Changing a nanobody against an FMN-binding protein

The target is an FMN-binding protein from Bradymonadales, possibly a single domain of it: MRHLSTMMRLAAGALLGGTLLLAEPAPAEAHLANFGSWEITRGYLQEIFPDATDFLRRRDSYTDAEVAQIEAELGFELYPEDRNPEFYIAVDESSGKRKFLGVALFIDPRVESRLLEGNVVRIEVGIGVDARGRVKRVRLFDYRGARALTRAEFLDQLVGLSLNDSFEVGPGEAIKPVEEEPIESQLVANAAREALYLMKVSLGQGG

The binder, a nanobody numbered sequentially along its chain, starts as: QVQLQESGGGLVQAGGSLRLSCAASGNIDDYLSIGWYRQAPGKEREFVAAINFLFVTKYADSVKGRFTISRDNAKNTVYLQMNSLKPEDTAVYYCASDGGEYWGQGTQVTVSS

All structures and outcomes here are computed, and none has been checked by experiment.

1. With L32F on the binder, predicted binding is far down against the parent sequence. Leu32, in CDR1, rests against the target's Ile89 and Phe100. With phenylalanine there, no reliable bound structure emerges, perhaps because a rigid ring cannot fit this hydrophobic spot as leucine does. We keep leucine.

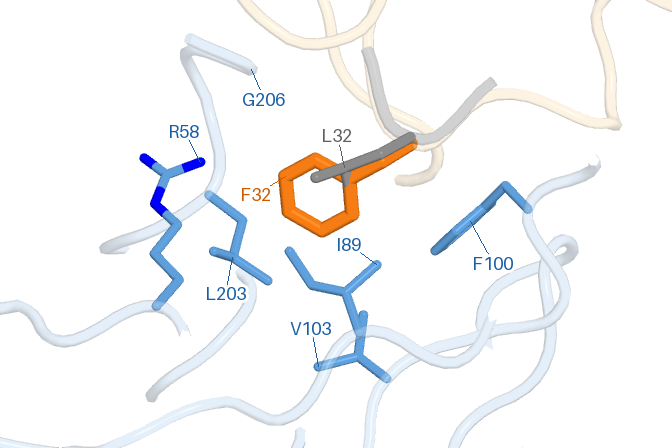
L32F, overlaid on the parent pose near target Ile89 and Phe100, with the old side chain gray, the new one orange and target residues blue. Here and below, any dashes link polar atoms that lie close in one sampled model; some don't hold up in repeat predictions, and the text doesn't count them.

2. The next change is I51S, which is predicted to destabilize binding. In CDR2, isoleucine and serine alike only graze the target's Gly204, so the contacts don't explain the loss. Ile51 may help support its own loop, and it stays.

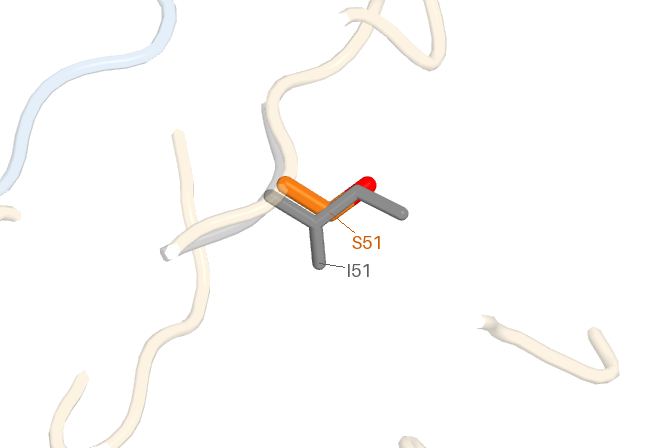
I51S, with no target residue close enough to draw.

3. The verdict on D98N is greatly reduced binding in the model. Asp98, in CDR3, merely brushes the target's Gly206 and Gly207, yet the asparagine variant has no dependable pose. The change removes a charge while preserving size, so the charge may matter, though these faint contacts don't show how.

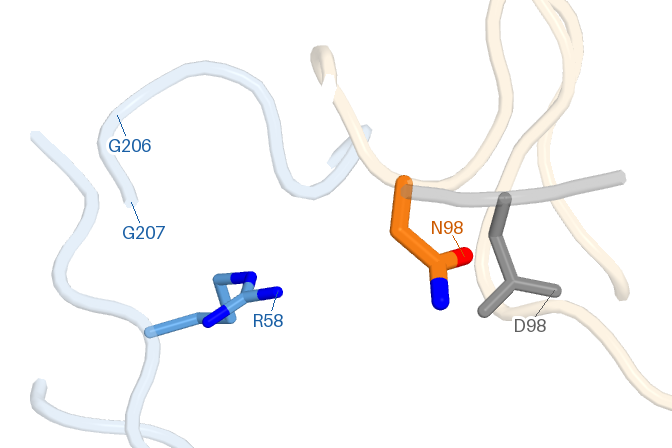
D98N near target Arg58, Gly206 and Gly207.

4. For D30M, predicted affinity is essentially unaltered. Asp30, in CDR1, lies against the target's Lys99 and makes a backbone-to-backbone hydrogen bond with its Phe100. With methionine the binder shifts, and this position meets target Leu56 and Arg98 instead. Binder Asp29 trades its salt bridge to target Arg132 for contact with Phe100. Binder Leu32 moves from Phe100 to the target's Arg58 and Phe87, and binder Asn52 loses its hydrogen bond to target Leu203. Gains and losses seem to cancel, and the parent sequence stands.

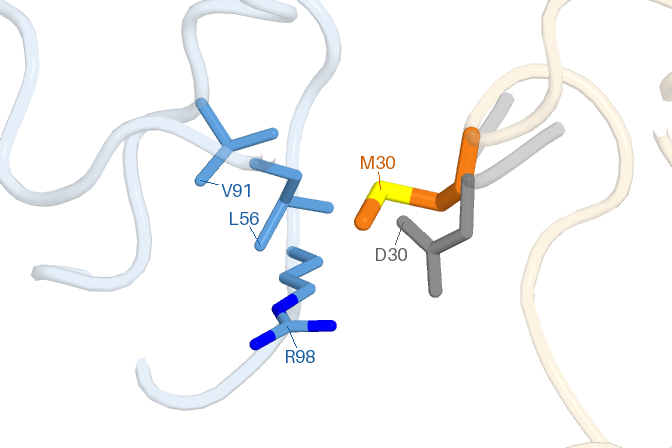
D30M, with the old binder overlaid on the new pose, near target Leu56, Val91 and Arg98.

5. Adding V56I to the binder should make binding much weaker. Val56, in CDR2, sits against the target's Lys200. Isoleucine is just one carbon larger, but the model can no longer place the binder with confidence. There may be little room here for extra bulk, so we set this variant aside.

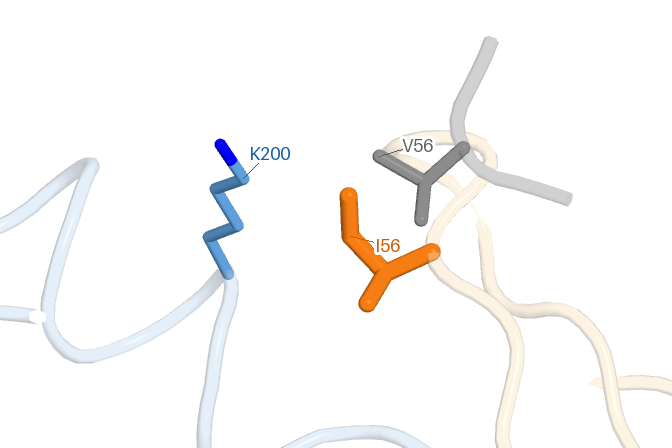
V56I beside target Lys200.

6. N52F likely gives a far poorer binder than the parent sequence. Asn52, in CDR2, touches the target's Leu203 and Gly204 and hydrogen-bonds to the Leu203 backbone. A phenylalanine side chain cannot make that bond and needs more space, which may be why no convincing complex appears.

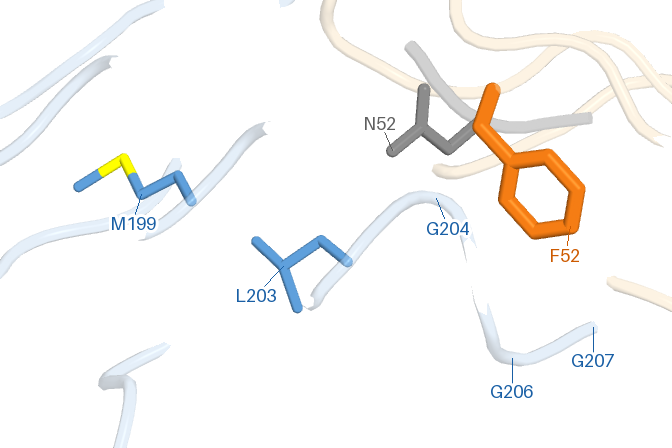
N52F near target Met199, Leu203 and Gly204.

7. With Y31V, predicted binding drops steeply. Tyr31, in CDR1, makes only glancing contact with the target's Phe100, too little to explain why valine leaves the pose unresolved. The ring might help shape the loop that carries binder Asp30 and Leu32. Tyrosine remains.

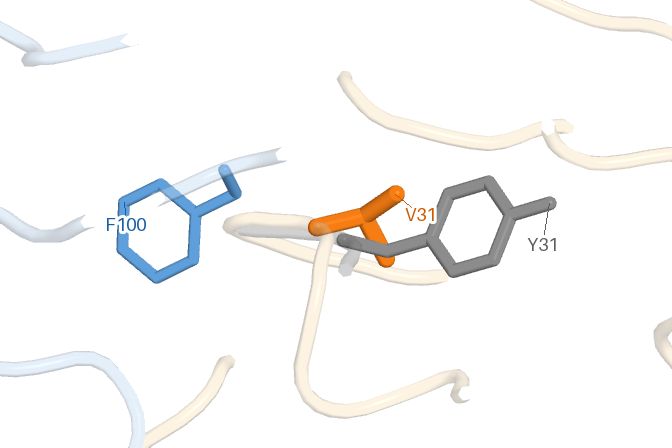
Y31V, overlaid on the parent pose beside target Phe100.

8. Our next variant, N52D, is predicted to be strongly destabilizing for binding, and it yields no trustworthy pose. Aspartate is about the size of Asn52, so bulk alone cannot account for this position. It cannot donate a hydrogen bond as the amide can, and its charge would sit poorly near backbone carbonyls around the target's Leu203.

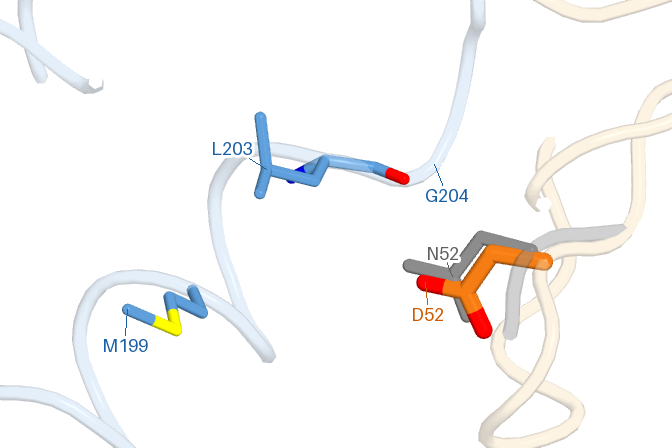
N52D, overlaid on the parent pose near target Met199, Leu203 and Gly204.

9. On L54F, the computed verdict is sharply reduced binding. Leu54, in CDR2, nestles against the target's Gly133 and the helix bearing Met199 and Lys200. Phenylalanine is also hydrophobic, but the variant finds no well-defined placement. Shape probably matters here as much as greasiness, and we retain leucine.

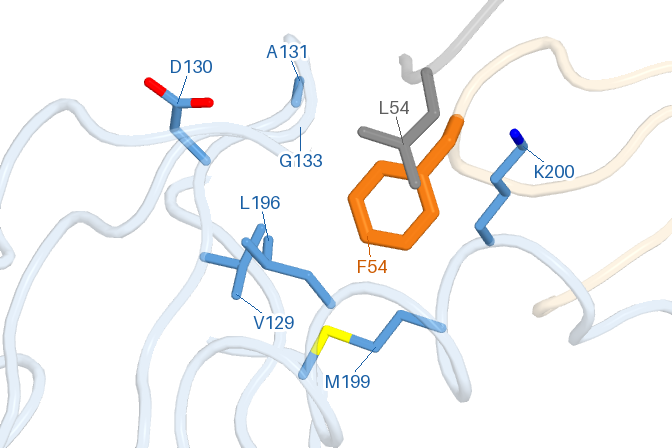
L54F among target Val129, Gly133, Leu196, Met199 and Lys200.

10. For V56D, predicted affinity is improved. Like valine, Asp56 lies against the target's Lys200, but it also hydrogen-bonds to the backbone of target Ser202, while its own backbone bonds to target Gln205. In CDR1, binder Leu32 and Ser33 now reach the target's Gly204, with Ser33 hydrogen-bonding to its backbone. A short polar side chain seems to help the binder settle against this stretch. This variant becomes the parent sequence.

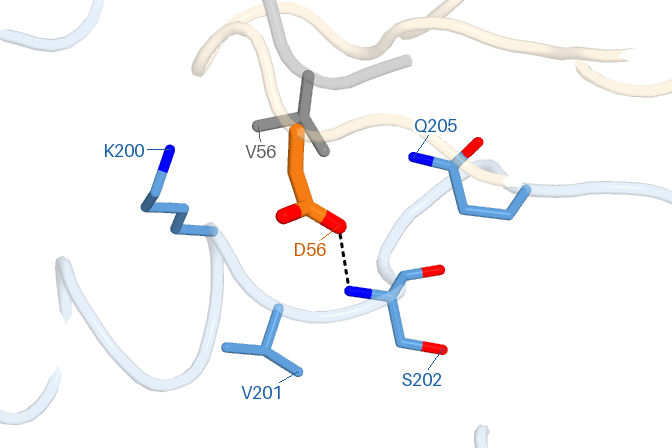
V56D near target Lys200, Ser202 and Gln205.

11. Adding L32P should make binding weaker. Leu32 now touches the target's Phe100, Leu203 and Gly204, whereas proline holds Phe100 and picks up Ile89 but releases Leu203 and Gly204. Binder Phe47 gains contact with target Gln205, but binder Ser33, Asn52 and Leu54 lose interactions with target Gly204, Leu203 and Lys200, respectively. Proline may be too short or stiff to span the site, so leucine stays.

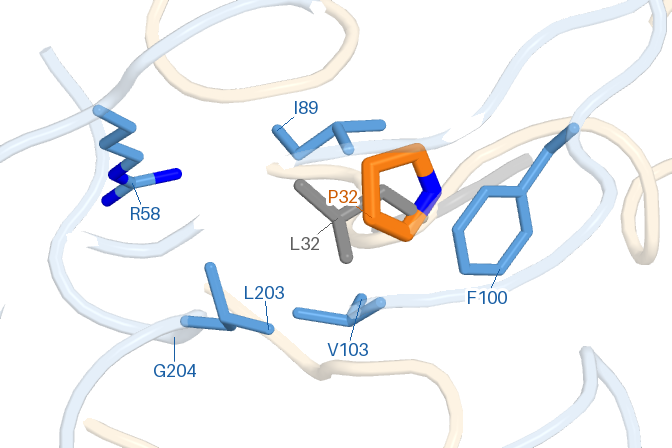
L32P near target Ile89, Phe100, Leu203 and Gly204.

12. D56E is likely a much poorer binder than the parent sequence. Glutamate forms a salt bridge with the target's Lys200 but gives up the hydrogen bonds to target Ser202 and Gln205. Binder Leu32, Phe53 and Leu54 each lose an interaction too. As with isoleucine, the extra carbon may disturb a close fit, and the salt bridge apparently cannot compensate. We keep aspartate.

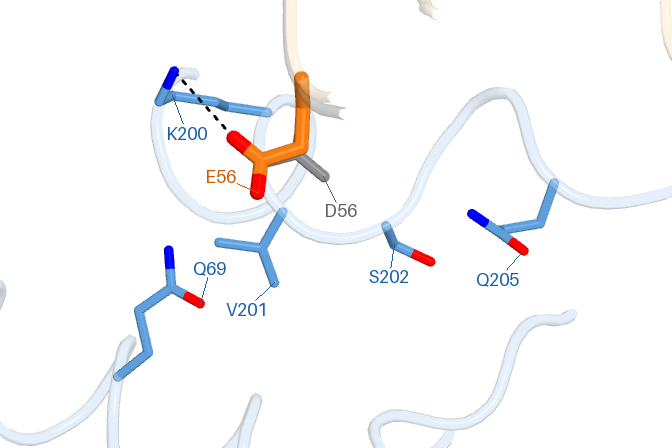
D56E near target Lys200, Ser202 and Gln205.

13. With D30L on the binder, computed binding is far down. The pose shifts, and Leu30 meets the target's Arg98 in place of Lys99 and the backbone bond to Phe100. Binder Asp29 again loses its salt bridge, and binder Leu32 moves from target Phe100 to Phe87. Binder Ser33 exchanges contact with target Gly204 for a hydrogen bond to Leu203. Methionine caused a similar shift at no clear cost, though in an earlier parent sequence, and the contacts don't settle why the outcomes differ. Asp30 stays.

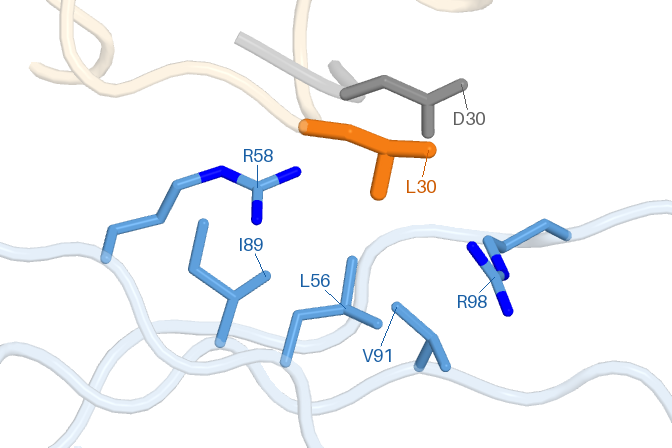
D30L, with the old binder overlaid on the new pose, near target Leu56, Ile89 and Arg98.

14. The change N52R is predicted to destabilize binding severely. In this parent sequence, Asn52 hydrogen-bonds to the backbone of the target's Lys200 and Leu203. Arginine can donate such bonds, but it is long and charged, and no credible pose results. Taken with phenylalanine and aspartate, this suggests the site needs a small, neutral donor.

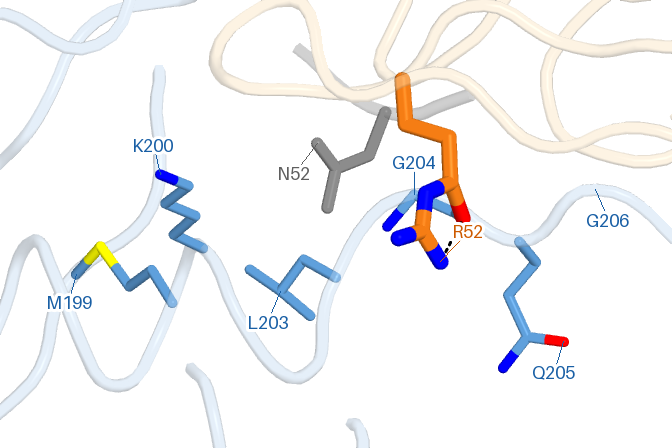
N52R near target Lys200, Leu203 and Gly204.

15. The verdict on D29W is improved binding, as modelled. Asp29, in CDR1, makes a salt bridge with the target's Arg132. Tryptophan instead lies against both Ala131 and Arg132, while binder Leu54 loses its backbone hydrogen bond to target Lys200. A broad ring can cover an arginine side chain, which may be worth more than an exposed charge pair. We carry Trp29 forward with Asp56.

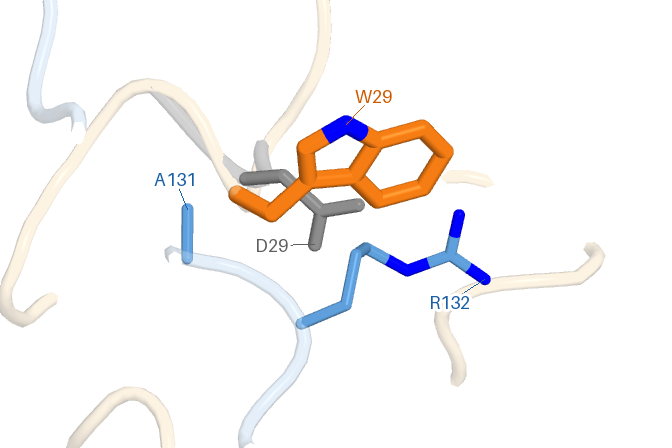
D29W beside target Ala131 and Arg132.

16. For F53E, predicted affinity is badly compromised. Phe53, in CDR2, fills a hydrophobic patch formed by the target's Phe100, Val103, Val129, Ala131 and Gly133. Glutamate would remove the ring and put a charge among nonpolar groups, a plausible reason that the model cannot settle on a complex. Phenylalanine stays.

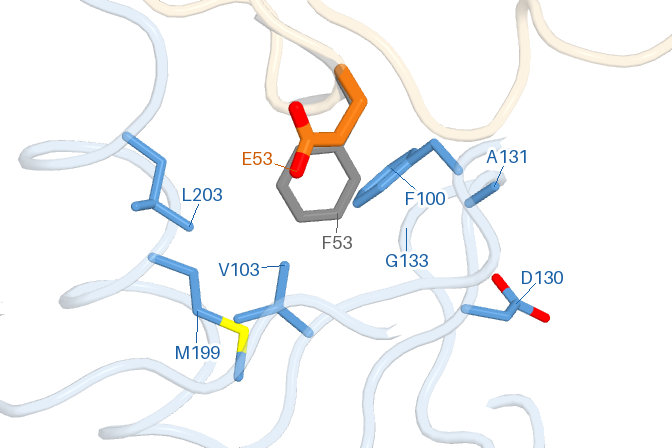
F53E, overlaid on the parent pose near target Phe100, Val103, Ala131 and Gly133.

The best design overall carries D29W/V56D. It is predicted to bind far better than the starting nanobody, with moderate confidence in its interface. Its sequence is: QVQLQESGGGLVQAGGSLRLSCAASGNIWDYLSIGWYRQAPGKEREFVAAINFLFDTKYADSVKGRFTISRDNAKNTVYLQMNSLKPEDTAVYYCASDGGEYWGQGTQVTVSS

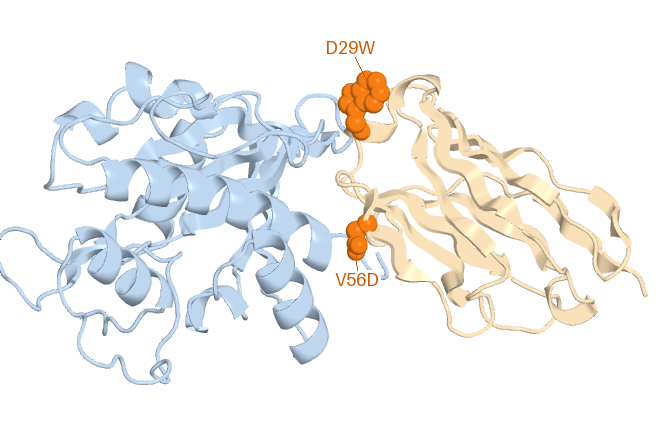
The final complex, with the target pale blue, the binder pale orange and the side chains changed from the start as orange spheres.

So what does this target want? The predictions favor a closely fitted hydrophobic core: binder Phe53 on the patch around target Phe100 and Val103, with leucines at binder positions 32 and 54. At the edge, they favor tryptophan at 29, covering target Ala131 and Arg132.

Along the target's stretch from Lys200 to Gly204, they favor small polar side chains. Binder Asn52 and Ser33 hydrogen-bond to its backbone, and Asp56 sits against Lys200, although the hydrogen bonds it first made are absent from the final model. Binder Asp30 keeps its backbone pairing with target Phe100. Binder Lys58 and Glu101 form salt bridges with target Glu66 and Arg98, but neither was varied.

The predictions argue against larger rings at binder positions 32 and 54, proline at 32, a negative charge at 53, bulk or charge at 52, and longer side chains at 56. Hydrophobic replacements at 30 shift the pose without gain. They also favor keeping binder Tyr31, Ile51 and Asp98, which hardly touch the target yet prove costly to replace in the model.